# Minibinder interface with the RNA-binding protein Hfq

Target, Hfq from Bacillota: MNKQTMNIQDTFLNQLRKDNIPVTVYLVNGFQIRGVIRAFDNFTIVVESEGKQMMVYKHAISTFTPQKAVSLHPSAQTGGDERRDVPPTDASRS

Starting minibinder, 90 residues: SNDDNDKNYVYVIKKVKIYPFRSKKSGKRSVAALPEIYRVKKEYAGDPKAEEFLLTLFFPIELESEDVTPEETYKLVIKRTEEAIKEIFN

Backbone model:
Amino acid sequence: MNKQTMNIQDTFLNQLRKDNIPVTVYLVNGFQIRGVIRAFDNFTIVVESEGKQMMVYKHAISTFTPQKAVSLHPSAQTGGDERRDVPPTDASRS
Amino acid sequence: SNDDNDKNYVYVIKKVKIYPFRSKKSGKRSVAALPEIYRVKKEYAGDPKAEEFLLTLFFPIELESEDVTPEETYKLVIKRTEEAIKEIFN
């Protein structure tokens, strides 16, 4: 990667990627993507959502939010006993 | 893998979801395009079982007028997706 200069946005994205912090990406049309950042460059971000990669152009993003507070220290992702991988049950309440 | 240079692959656009919206910034009719991109080695082009999913793209397109038809929109999305594939993989 030819990052000649560090900026705050790239540092933030890199922290999210390295720490596997889930994000919600809000797109300009109102669509939302939840996933983990796997890669990025000057104009795109690759987000893995539900096992599939999506490449999103940065200009198509309204905003994105991490699912938890981001710090310089990765210890915030503790709880390495995520023994339930139980995603799919159901959104519906009826 | 062997032969991972891009010259041995054909890229295939398989599913294209298109969602209309109106840009808040410009007020123009727009679409959000979500094409799925697959690749296949040239020697197996045309064989769906040999196609390998790569990623889904997301990009918005502002339409030039209120009169752009759905068929014209689809052709524009395909053209823009082909251009993006060239930029990303070639």

Strand 5 of the starting binder pairs with a target strand through backbone hydrogen bonds to Gln53 and Met55. Binder strands 2 and 3 meet the target loop containing Val28 and Asn29, while binder Ile88, on helix 1, rests against target Met55. Every structure and binding outcome described here comes from computational prediction, not measurement.

Each mutant is made from the working design, meaning the best design so far, and compared with it.

## The paired strand

For Phe58→Ile, the predicted call is greatly enhanced binding. On strand 5, the original Phe contacts target Leu27, Asn29, Val56 and Ala60. Ile sits against target Leu27, Met54 and Val56, keeps the backbone hydrogen bond with Met55 and adds one with Tyr57. Binder Thr56 loses its contact with target Met54, as does binder Pro60 with target Val28. β-branched side chains favor an extended backbone, so Ile may steady the strand pairing. It enters the working design.

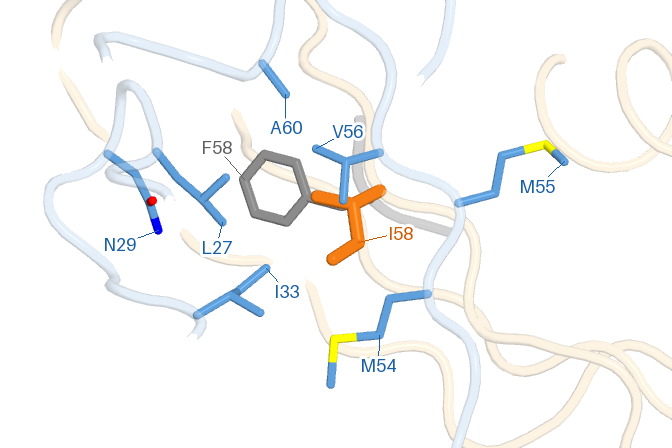
Phe58→Ile, with the old side chain in gray, the new one in orange and target residues, including Leu27, Met54 and Val56, in blue. These views use one predicted model apiece and draw its polar contacts as dashes; the description keeps to bonds found in a majority of the models.

For the Thr56→Tyr mutant, predicted affinity falls. Both residues form backbone hydrogen bonds with target Gln53 and Met55, and the ring adds contacts with target Lys52 and Met54. These may not make up for losing a β-branched residue in the paired strand. Thr stays.

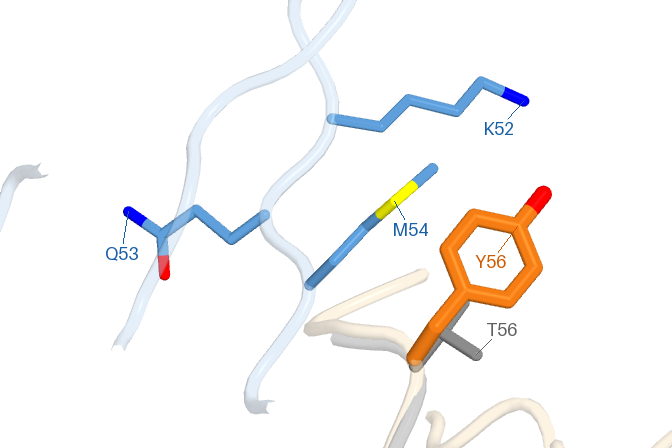
Thr56→Tyr beside target Lys52, Gln53 and Met54.

The Ile58→Met mutant is modelled as a far weaker binder. It cannot be placed reliably on the target, so there are no new contacts to compare. A flexible, unbranched side chain may support the strand less well than Ile, which is retained.

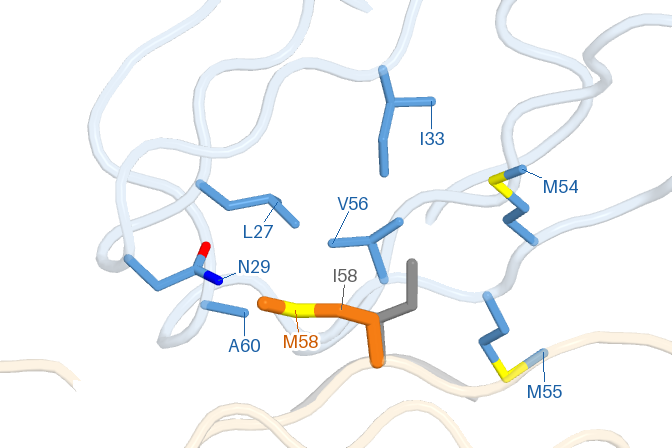
Ile58→Met laid onto the earlier design's pose, near target Leu27, Met54 and Val56.

## Around target Leu27 to Phe31

Ala32→Leu is predicted to enhance binding. From strand 3, Ala reaches only target Asn29, whereas Leu also reaches target Leu27, which binder Ile58 no longer touches. The longer aliphatic side chain probably covers this nonpolar patch better. Leu32 is carried forward.

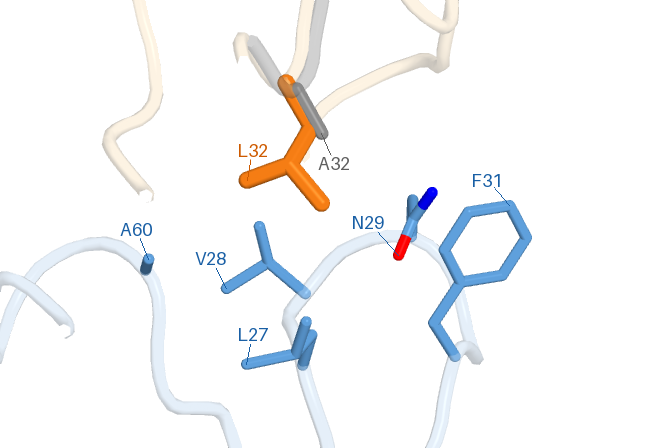
Ala32→Leu facing target Leu27, Asn29 and Phe31.

With Tyr19→Phe, computed affinity stays about level. Either ring on strand 2 lies against target Phe31, suggesting that the hydroxyl contributes little. The working design keeps Tyr.

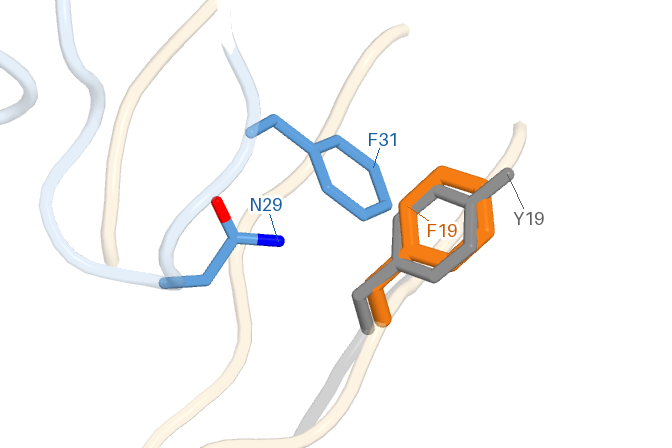
Tyr19→Phe next to target Asn29 and Phe31.

The Leu32→Glu mutant is expected to be a much weaker binder. Glu touches target Leu27 and Asn29 just as Leu does, so the contacts alone do not explain the drop. A likely cost is stripping water from a carboxylate beside a nonpolar residue, with no positive partner to compensate. The substitution is dropped.

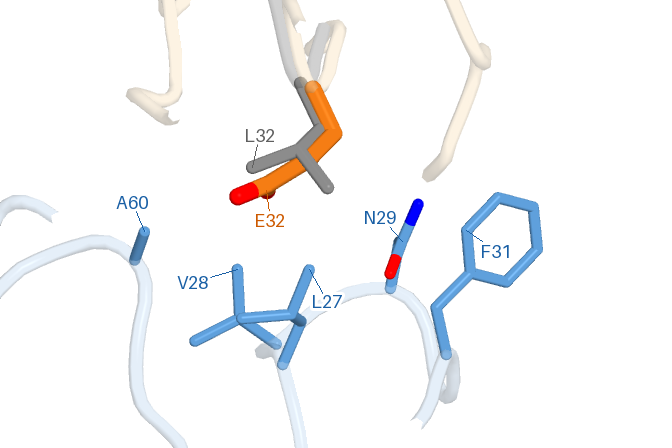
Leu32→Glu near target Leu27, Val28 and Asn29.

For Leu32→Phe, the prediction is sharply reduced binding. The ring keeps the contacts with target Leu27 and Asn29 and extends to target Val28 and Ala60. Touching more residues need not mean a better fit, and a rigid aromatic group may be too bulky here. Leu remains.

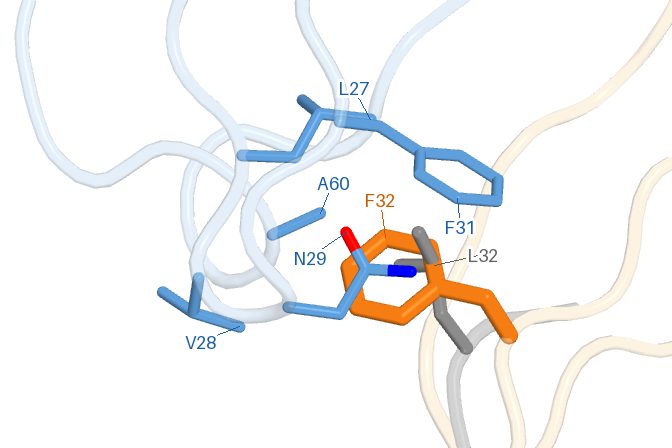
Leu32→Phe among target Leu27, Val28, Asn29 and Ala60.

## Along strand 5 and its flanks

For Leu55→Val/Pro60→Ala, predicted affinity rises. Binder Val55 keeps Leu's contacts with target Gln53 and Met55 and adds Met54. Binder Pro60 leans on target His59 and Ala60, while its replacement makes a backbone hydrogen bond to His59. Binder Leu32 also gains a contact with target Phe31. Val may suit the strand better, and removing Pro frees a backbone amide, but neither substitution is tested alone. Both join the working design.

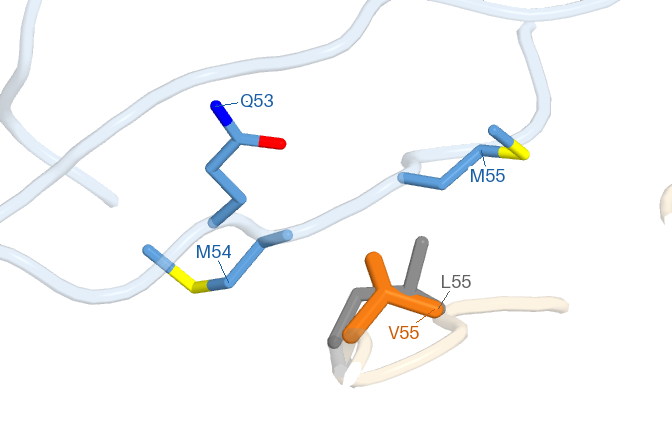
Leu55→Val alongside target Gln53, Met54 and Met55.

The Leu32→Met mutant is modelled as neither clearly stronger nor weaker. Met holds on to target Leu27 and Asn29 and trades target Phe31 for target Ala60. A nonpolar side chain of similar size appears to serve equally well. Leu is kept.

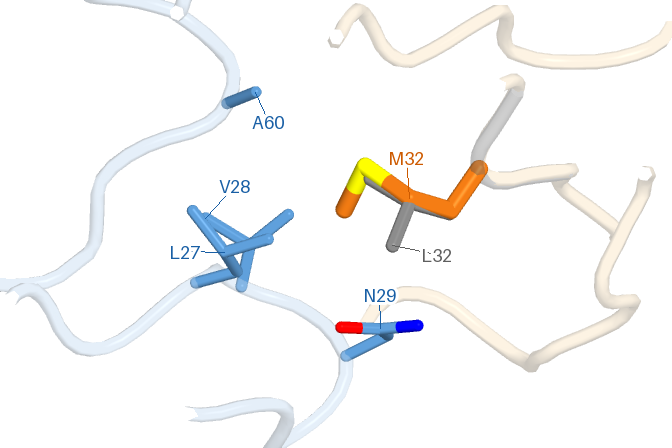
Leu32→Met with the old binder laid onto the new pose, near target Leu27, Asn29 and Ala60.

Ala84→Ser is predicted to do little to binding. On helix 1, Ala only grazes target Tyr57, and Ser forms a hydrogen bond to it. That bond may simply replace one with water, for little net gain. The working design retains Ala.

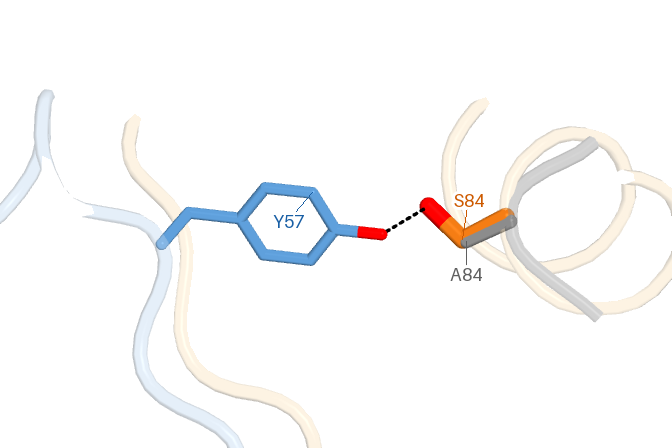
Ala84→Ser opposite target Tyr57.

With Phe21→His/Val55→Trp, expected affinity falls. On strand 2, His keeps Phe's contacts with target Val28 and Asn29. Trp still meets target Gln53 and Met55 but loses Met54. Elsewhere, binder Ile58 regains target Leu27 and binder Leu32 loses target Phe31. The more polar His, the bulkier Trp or both could be responsible, and neither is adopted.

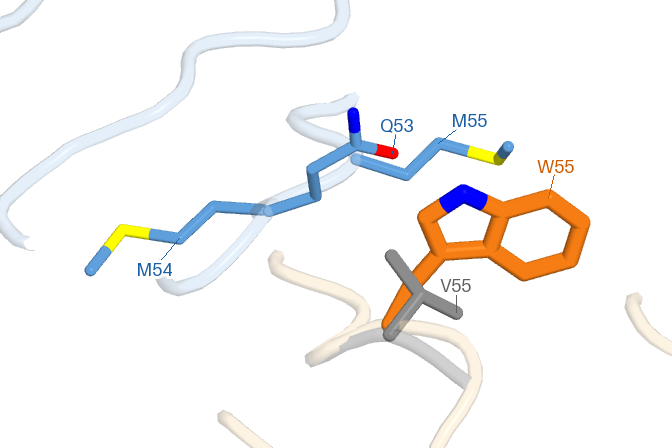
Val55→Trp beside target Gln53, Met54 and Met55.

The Ile58→Phe mutant, which restores the starting residue, is the weaker binder in the prediction. Phe keeps the contacts with target Met54 and Val56 and adds target Leu27 and Ile33. The backbone hydrogen bonds with target Met55 and Tyr57 also persist, so the Tyr57 bond alone cannot explain Ile's advantage. A preference for β-branching would fit the results for both Phe and Met. Ile stays.

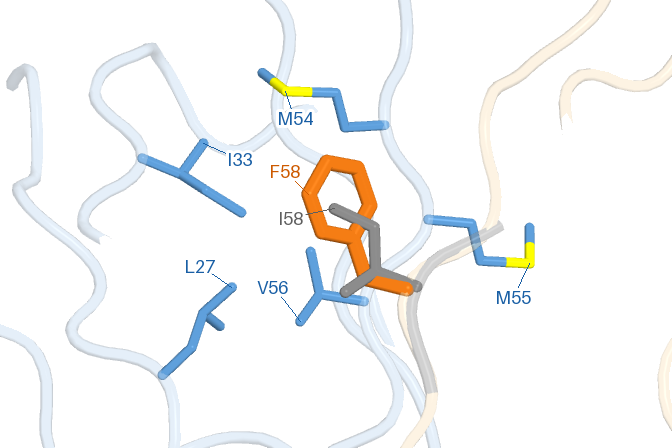
Ile58→Phe among target Leu27, Ile33, Met54 and Val56.

For Thr56→Val, the computed call is essentially unchanged binding. Val preserves the backbone hydrogen bonds with target Gln53 and Met55 and adds a contact with Met54, while binder Glu36 gains a salt bridge to target Lys52. Set beside the Tyr result, this suggests that a small, branched shape matters more here than the hydroxyl. Thr is retained.

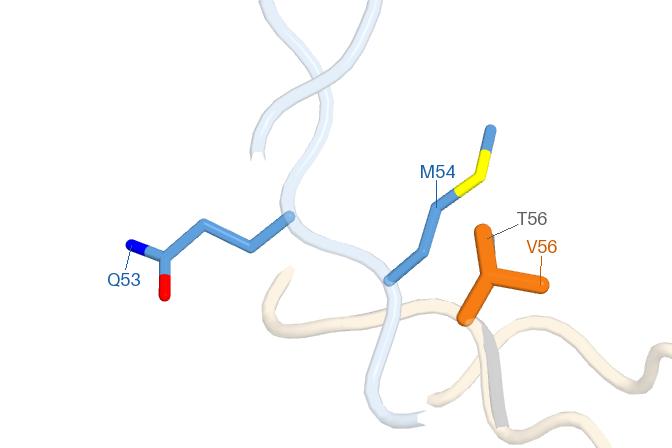
Thr56→Val next to target Gln53 and Met54.

## The binder's aromatic contacts

For Tyr19→Trp/Phe21→Ser, modelled affinity drops. Trp lies against target Phe31 as Tyr does, but Ser only brushes target Val28 and Asn29, where Phe makes fuller contact. Binder Ile58 again picks up target Leu27, and binder Leu32 loses target Phe31. Uncovering the loop is a plausible cause, although an effect of Trp cannot be excluded. The pair is set aside.

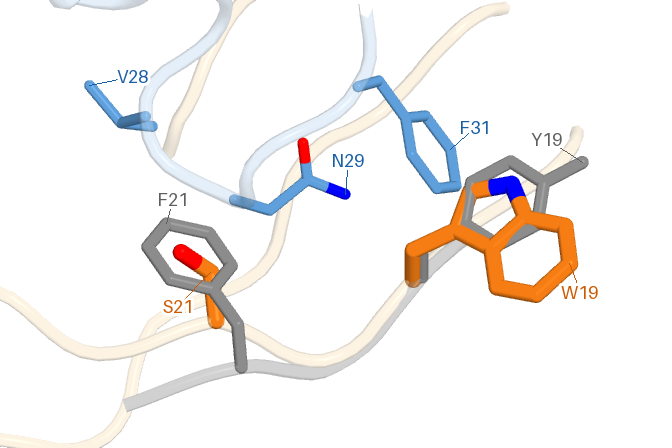
Tyr19→Trp/Phe21→Ser facing target Val28, Asn29 and Phe31.

The Phe59→Gln mutant is predicted to be the weaker binder. Either side chain on strand 5 contacts target Tyr57. The mutant also brings binder Leu57 against target Tyr57, and binder Ala60 against target Ala60. A polar amide is probably a poorer partner for the tyrosine ring than another aromatic ring is. Phe remains.

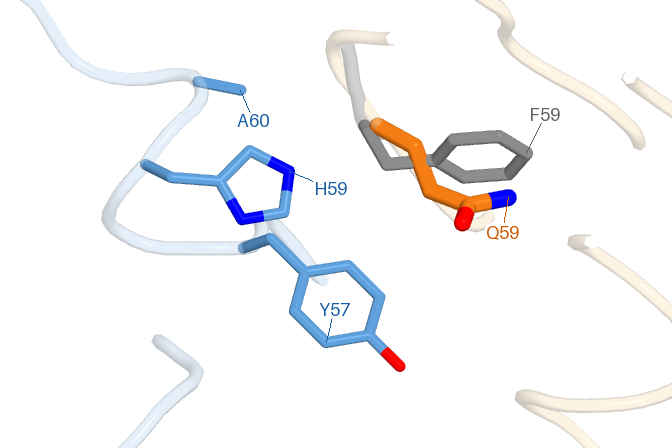
Phe59→Gln near target Tyr57, His59 and Ala60.

Tyr19→Val/Phe53→Leu is expected to leave binding about the same. Val still reaches target Phe31. On strand 5, Phe only skims target Lys52 and Gln53, whereas Leu settles against Lys52. Neither position seems to require a ring, though opposing effects could be cancelling out. The working design is unchanged.

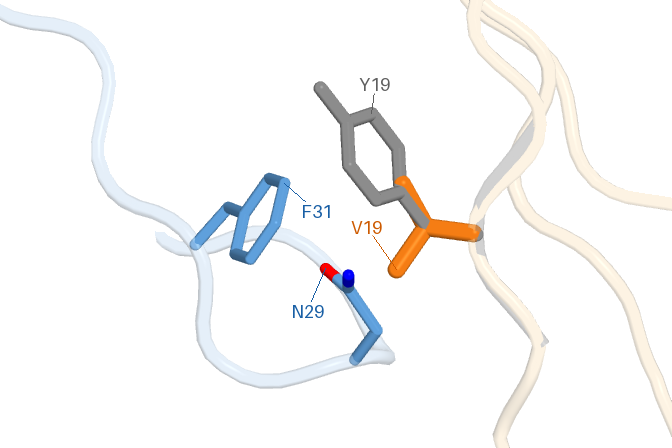
Tyr19→Val beside target Asn29 and Phe31.

## The whole interface

The best design overall carries Ala32→Leu/Leu55→Val/Phe58→Ile/Pro60→Ala. It is predicted to bind far better than the start, and its interface is modelled with confidence.

Final sequence: SNDDNDKNYVYVIKKVKIYPFRSKKSGKRSVLALPEIYRVKKEYAGDPKAEEFLVTLIFAIELESEDVTPEETYKLVIKRTEEAIKEIFN

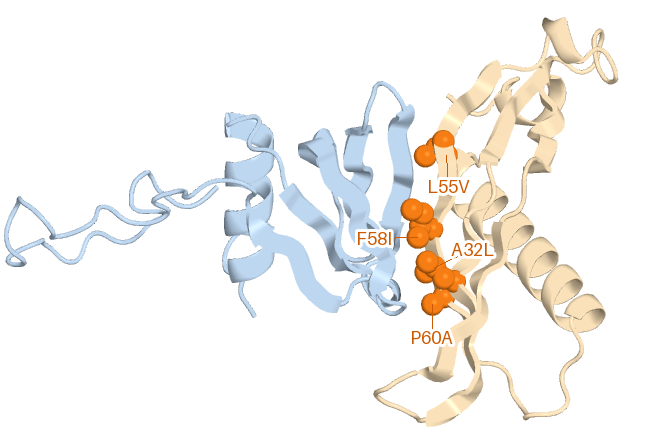
The final complex, with the target in pale blue, the binder in pale orange and side chains that differ from the start as orange spheres.

The predictions favor a binder that pairs a strand with target Gln53 to Tyr57 and covers the neighboring surface with nonpolar side chains. On that binder strand, they favor Ile at 58, a small β-branched Thr or Val at 56, and aromatic Phe at 59 against target Tyr57. Val55 and Ala60 are favored as a pair. Binder Leu57 and Ile88 contact target Met55, but alternatives there are untested.

Beside the strand, binder position 32 does best with a medium-sized nonpolar residue, Leu or Met, against target Leu27 and Asn29. Binder Phe21 appears worth keeping over the target loop, although the evidence comes only from double mutants. Binder positions 19, 53 and 84 look more tolerant.

The predictions disfavor Met or Phe at binder position 58, Glu or Phe at 32, Tyr at 56 and Gln at 59. Extra contacts alone are a poor guide on this surface, where predicted binding seems to depend more on side-chain shape and polarity.